Antibody Fv mutants against an Actinomycetes response regulator

The target is a response regulator transcription factor from Actinomycetes, possibly a single domain of it: MSSREELTDRELSILRALQGPATQREIGAALFLSINTVKAYNKSLYRKLGVASRHDAVTAARELGLI

The starting Fv, with its heavy (H:) and light (L:) chains each numbered sequentially, is: VH: QVQLVQSGAEVKKPGSSVKVSCKASGYGSNRYNINWVRQAPGQGLEWMGWIDPEDGRTYYNPKFKGRVTITADKSTSTAYMELSSLRSEDTAVYYCARQGRNYAMAYWGQGTTVTVSS VL: DIVMTQSPDSLAVSLGERATINCRSSQSLDYGFLPPRLEWYQQKPGQPPKLLIYKASNRFSGVPDRFSGSGSGTDFTLTISSLQAEDVAVYYCFHATRGPRTFGGGTKVEIK

The predicted pose of the binder on its target:
């Protein structure tokens, strides 16, 4: 087993929402999450993808076929 | 259970086009990317491209640039691959393959033989 | 494009013995901290390919535990720990990371 981590179902839900124009607060409202929880998921999924921005996260996810 | 059923064999002349269908059924039929993979007689596997059936986004192997078009009809859960300007080297079995939750090509159609001959 | 190079092209192994197939990518398949998107497919004559291994080391549902995958970066291995008659097939590695997806050239496994 590799020590690497897969994206969770919640992280994938956030990633799909990041494709559109919604702010982190709006994403939280849509998913019934606080803004701080959305920020935590963003930090986790950016780390796992090796990226530092929303644009790069969406680009990476599309290259990998995750979204 | 997930099942992919492809259209029947085709015999085509050089310069024409072929359009192969792939009807998906079972769980998740419109949620996961449909890939197209071909195999010439006695040769290895060659990835042609994929489509996200939810929004229609495609990604093509540049080797087929301008000749391949992948589409999907969400209402019938059917994907299509059209290859234009056919040449004899396009003679192959064409497979559709749907990704699973693991994002690998977990489910494969039976294959469609396309023969290009004068 | 990432080129996937398999070795050997063909392999003859006695029943019950270990078969080892290597796959090398022309670029690292690392992508952030995700598991490598390296897959292994089995194909028998007249049949479509069948998924065996995904994310380098995970067996797909229904795949016998004699099949195992390993590796990272550019070097990956499929191992069949005790070859069975039904394992006679061509095996392909495949990457799903950057750029167009590509298969390795295949390795034909036969009974010695």
């Amino acid at each position: 087993m590799s020590s690497r981590e897969e994206l969770t179902d919640r992280e994938l839900s956030i990633l799909r929402a990041l494709q559109g124009p919604a702010t982190q607060r709006e994403i939280g409202a849509a998913l019934f999450l606080s803004i701080n929880t959305v920020k935590a998921y963003n930090k986790s999924l950016y780390r796992k993808l090796g990226v530092a921005s929303r644009h790069d996260a969406v680009t990476a996810a599309r290259e990998l076929g995750l979204i | 259970q997930v099942q992919l059923v492809q259209s029947g064999a085709e015999v085509k002349k050089p310069g024409s086009s072929v359009k192969v269908s792939c009807k998906a059924s079972g769980y998740g039929s419109n949620r996961y990317n449909i890939n197209w993979v071909r195999q010439a007689p006695g040769q290895g596997l060659e990835w042609m491209g994929w489509i996200d059936p939810e929004d229609g986004r495609t990604y093509y192997n540049p080797k087929f640039k301008g000749r391949v078009t992948i589409t999907a009809d969400k209402s019938t859960s059917t994907a299509y691959m059209e290859l234009s300007s056919l040449r004899s080297e396009d003679t192959a079995v064409y497979y559709c393959a749907r990704q699973g939750r693991n994002y690998a090509m977990a489910y494969w159609g039976q294959g469609t033989t396309v023969t290009v001959s004068s | 494009d990432i080129v996937m190079t398999q070795s050997p092209d063909s392999l003859a192994v006695s029943l019950g013995e270990r078969a080892t197939i290597n796959c090398r990518s022309s670029q690292s398949l690392d992508y952030g901290f995700l598991p490598p998107r390296l897959e292994w497919y089995q194909q028998k004559p007249g049949q479509p390919p069948k998924l065996l291994i995904y994310k380098a080391s995970n067996r797909f549902s229904g795949v016998p535990d004699r099949f195992s995958g390993s590796g990272s970066g550019t070097d990956f291995t499929l191992t069949i720990s005790s070859l069975q008659a039904e394992d006679v097939a061509v095996y392909y590695c495949f990457h799903a990371t950057r750029g167009p997806r590509t298969f390795g050239g295949g390795t034909k496994v036969e009974i010695k």

All structures and effects described here come from computational prediction, and none has been measured.

L:p.Leu34Phe, in CDR-L1 of the starting design, gives a predicted loss. The model cannot place the antibody reliably on the target with either residue, so there are no contacts to explain the result. The starting design remains the template.

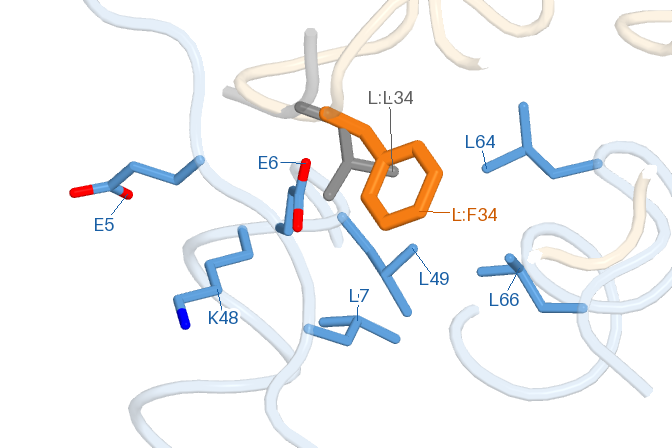
L:p.Leu34Phe with the old side chain in gray, the new one in orange and target residues, including Leu7, Lys48 and Leu64, in blue. Each close-up shows one of several predicted models, with close polar atoms joined by dashes; the text counts only contacts that most of the models share.

With L:p.Arg37Ala, also in CDR-L1, predicted binding is unchanged. Docking is uncertain with or without the long, positive side chain, so the mutant says little about this position. L:Arg37 stays.

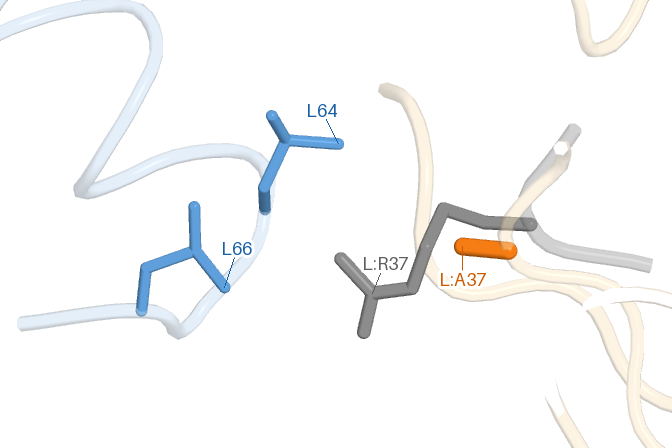
L:p.Arg37Ala with target Leu64 and Leu66.

L:p.Leu34Glu is predicted to impair binding. Replacing the hydrophobic side chain with an acid still yields no dependable binding mode, and the template keeps its leucine.

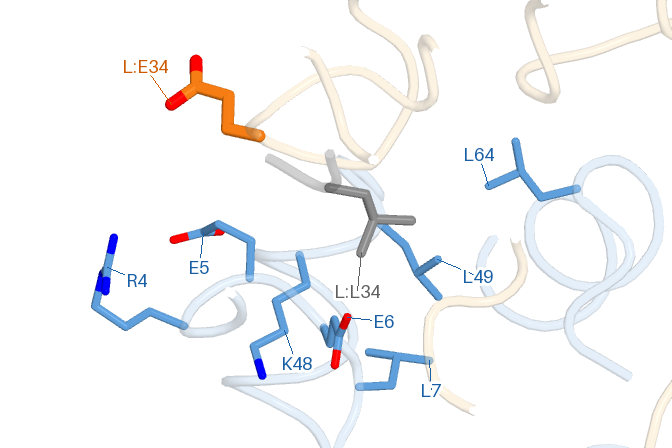
L:p.Leu34Glu with target Arg4, Leu7 and Lys48.

L:p.Phe33Asn brings a large predicted gain and becomes the template. The complex now has a well-defined arrangement. In CDR-L1, L:Asn33 makes backbone-to-backbone hydrogen bonds with target Glu5 and Lys48, hydrogen bonds to the backbone of target Arg47, and rests against Lys48. A polar residue probably suits this exposed backbone at the end of a helix better than a bulky aromatic ring does.

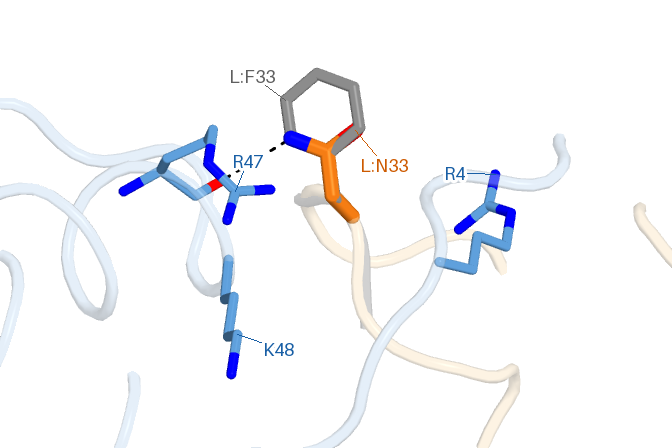
L:p.Phe33Asn with target Arg4, Arg47 and Lys48.

On this template, L:p.Leu34Glu is predicted to destabilize the complex severely. L:Leu34 lies against target Leu7 and Lys48, while its backbone hydrogen bonds to Arg4 and Lys48. With glutamate, the defined arrangement disappears. Despite the basic residues nearby, the site appears to need a nonpolar side chain, perhaps because burying a carboxylate beside Leu7 is costly. The leucine is retained.

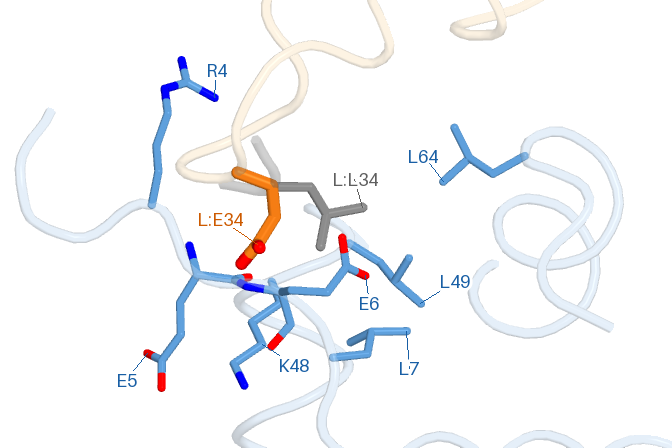
L:p.Leu34Glu laid onto the template's pose, with target Arg4, Leu7 and Lys48.

For H:p.Asp52Asn + H:p.Arg101Gly + L:p.Gly32Val + L:p.Thr97Gly, predicted binding is reduced. In CDR-H3, H:Arg101 gives up its salt bridge with target Asp9. L:Val32 meets target Leu49 and Gly50, but the backbone hydrogen bond from L:Gly32 to Arg4 goes, as does that from L:Leu34. L:Tyr31 also loses its packing against target Ala60 and its hydrogen bond to Glu63. H:52 and L:97 remain marginal contacts. Either the missing salt bridge or a disturbed CDR-L1 could be responsible, and none of the mutations is kept.

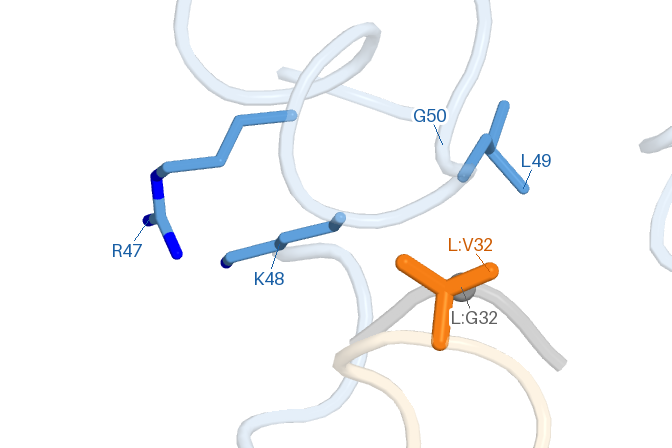
L:p.Gly32Val with target Lys48, Leu49 and Gly50.

L:p.Gly32Ala produces a large predicted loss. The glycine backbone hydrogen bonds to target Arg4, and with one added methyl group the antibody no longer docks convincingly. CDR-L1 may rely on a backbone shape that glycine adopts most easily. Crowding alone is a poor explanation, since the preceding mutant still docks with the larger valine. The template keeps L:Gly32.

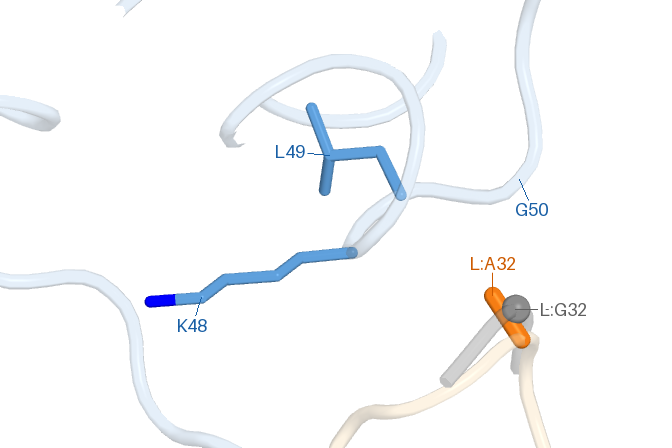
L:p.Gly32Ala with target Lys48, Leu49 and Gly50.

H:p.Arg31His + H:p.Asp52Ile + H:p.Arg57His + L:p.Asp30Leu is predicted to improve binding, and the whole set enters the template. Previously, H:Arg31 in CDR-H1 and H:Arg57 in CDR-H2 sit close to the like charges of target Arg16 and Arg62. Now H:His31 hydrogen bonds to Arg16 and lies against it. H:His57 gives up the arginine's contact with Arg62 and its hydrogen bond to the backbone of target Ile67, and packs against Ile67 instead. So does H:Ile52, where aspartate only grazed it.

In CDR-L1, L:Leu30 trades a salt bridge with target Arg4 for packing, which L:Pro35 joins. Backbone hydrogen bonds from H:Gln99 to target Gly65 and from L:Asn33 to Glu5 are lost. Less charge repulsion and better cover of the hydrophobic C-terminus plausibly outweigh these costs, though the mutant cannot apportion the credit.

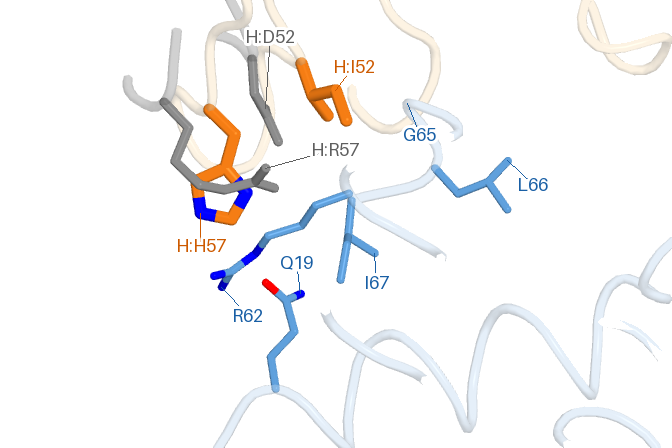
H:p.Arg57His + H:p.Asp52Ile with target Arg62, Gly65, Leu66 and Ile67.

L:p.Ala96Phe, in CDR-L3, is predicted to stabilize the complex and is carried forward. Both residues only brush target Leu64, and L:Arg101 loses a hydrogen bond to the Leu64 backbone. The contacts do not account for the gain.

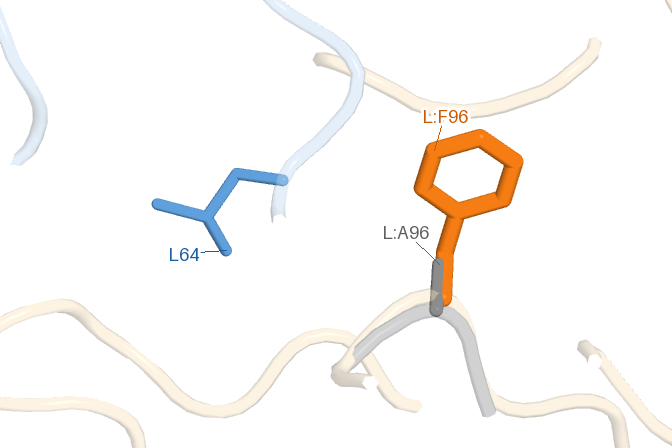
L:p.Ala96Phe with target Leu64.

H:p.His31Tyr gives a predicted loss. Tyrosine still lies against target Arg16 but lacks the histidine's hydrogen bond, and H:Ile52 slips away from target Gly65 and Leu66. The smaller ring may place its polar atom better for Arg16 while letting CDR-H2 sit close. H:His31 stays.

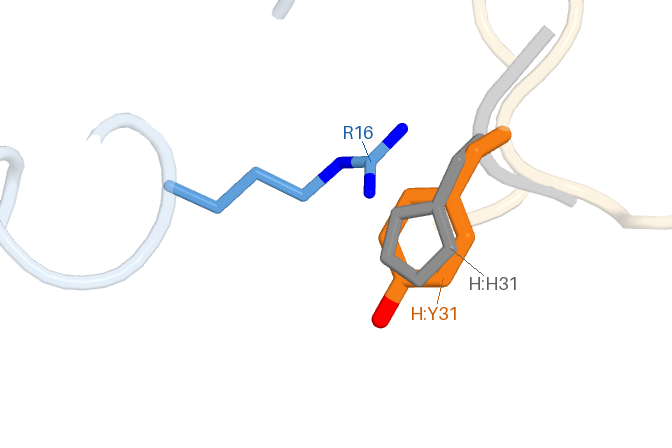
H:p.His31Tyr with target Arg16.

H:p.Asp55Gln + H:p.His57Leu + H:p.Tyr103Ile + L:p.Phe96His is predicted to impair binding. In CDR-H3, H:Tyr103 spans target Glu6, Leu12 and Leu66, whereas the shorter isoleucine makes no lasting contact. H:Leu57 moves from target Ile67 to Arg62, and H:55 and L:96 stay peripheral. H:His31 loses its hydrogen bond to Arg16, and H:Asn33 and H:Ile52 lose their hold on Gly65.

The backbone bonds from H:Gln99 to Gly65 and from L:Asn33 to Glu5 return, and H:Asn102 reaches Glu6, but these evidently do not compensate. Removing the tyrosine ring is a likely cause, although it is not tested alone. The template is unchanged.

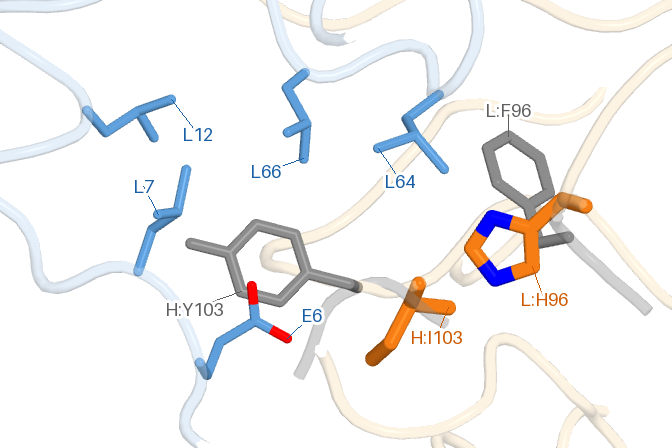
H:p.Tyr103Ile + L:p.Phe96His with target Glu6, Leu12, Leu64 and Leu66.

After L:p.Lys55Asn, in CDR-L2, predicted binding is reduced. Lysine lies along target Glu6 and forms a salt bridge with it, while the short, neutral asparagine hardly reaches it. H:Ile52 also loses contact with target Gly65 and Leu66. Length and positive charge both seem useful here, and the lysine is kept.

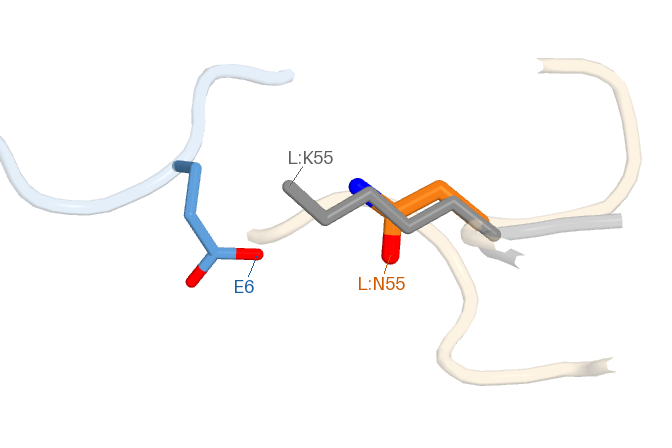
L:p.Lys55Asn with target Glu6.

The reversion L:p.Leu30Asp leaves predicted binding essentially unchanged. The salt bridge with target Arg4 and the L:Asn33 backbone bond to Glu5 return, while L:Pro35 leaves Arg4 and H:Ile52 leaves Leu66. Arg4 apparently accepts either charge pairing or nonpolar packing, which suggests that the earlier gain accompanying L:Leu30 comes mainly from the heavy-chain mutations. Leucine remains in the template.

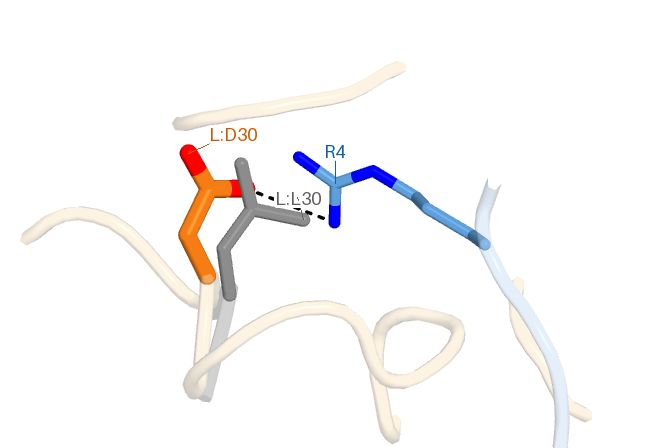
L:p.Leu30Asp with target Arg4.

L:p.Asn33Lys is predicted to be neutral. Lysine loses the hydrogen bond to the backbone of target Arg47, keeps the packing and backbone bond with Lys48, and adds a backbone bond to Glu5. Nearby, L:Leu34 loses its backbone bond to Lys48 and L:Pro35 its contact with Arg4. The Arg47 bond thus looks dispensable, and the large gain at this position may owe more to replacing phenylalanine with a polar residue than to asparagine itself. L:Asn33 stays.

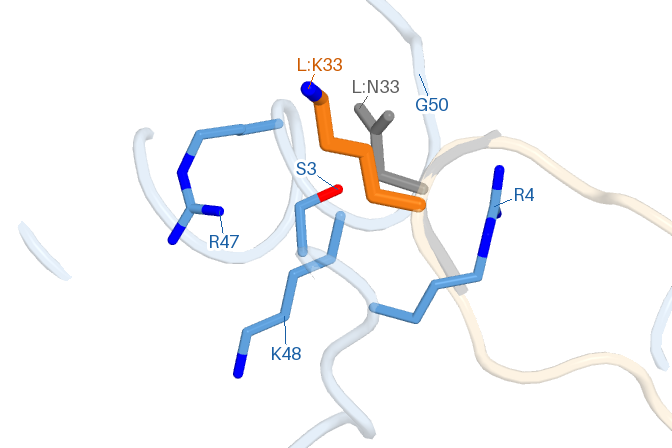
L:p.Asn33Lys with target Arg4, Arg47 and Lys48.

L:p.Gly99Tyr, in CDR-L3, is predicted to destabilize the complex strongly. Tyrosine presses against target Glu63, which glycine scarcely meets, and H:Tyr59 gains contact with Arg62. However, H:His31 loses its hydrogen bond to Arg16, and H:Ile52 leaves Gly65 and Leu66. The added bulk may tilt the antibody and loosen the heavy chain's fit. The mutation is not adopted.

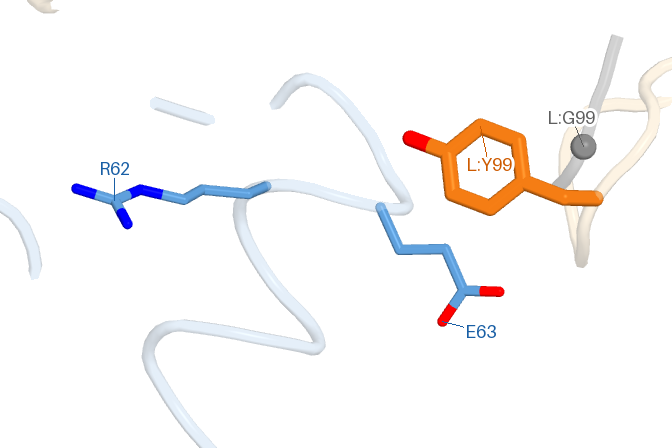
L:p.Gly99Tyr with target Arg62 and Glu63.

The best design overall carries H:p.Arg31His + H:p.Asp52Ile + H:p.Arg57His + L:p.Asp30Leu + L:p.Phe33Asn + L:p.Ala96Phe. It shows a large predicted gain over the start and has a confidently modelled interface.

Its sequence is: VH: QVQLVQSGAEVKKPGSSVKVSCKASGYGSNHYNINWVRQAPGQGLEWMGWIIPEDGHTYYNPKFKGRVTITADKSTSTAYMELSSLRSEDTAVYYCARQGRNYAMAYWGQGTTVTVSS VL: DIVMTQSPDSLAVSLGERATINCRSSQSLLYGNLPPRLEWYQQKPGQPPKLLIYKASNRFSGVPDRFSGSGSGTDFTLTISSLQAEDVAVYYCFHFTRGPRTFGGGTKVEIK

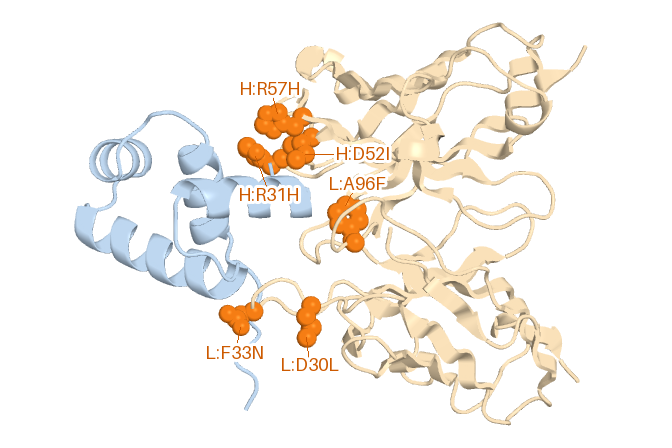
The final complex, with the target in pale blue, the antibody in pale orange and side chains that differ from the start as orange spheres.

The predictions favor a binder that holds both ends of the target chain along with the helix end at Arg47 and Lys48. CDR-L1 carries much of this interface, largely through backbone hydrogen bonds to Arg4 and Lys48. It does best with glycine at L:32, a polar residue such as asparagine or lysine at L:33, and leucine at L:34 against target Leu7, Lys48 and Leu64. L:30 accepts leucine or aspartate. Target Glu6 is matched by long, positive side chains at L:Lys55 and L:Arg37, although the latter is untested in a well-docked design.

On the heavy chain, the predictions favor histidine at H:31 for target Arg16. They also support H:Ile52 and H:His57 against the Gly65 to Ile67 tail and H:Tyr103 across Glu6, Leu12 and Leu66, though only from combined mutants. Phenylalanine at L:96 is favored for reasons the contacts leave open. The choices to avoid are a side chain at L:32, phenylalanine at L:33, an acid at L:34, a short neutral residue at L:55, a bulky ring at L:99 and, probably, arginines facing target Arg16 or Arg62.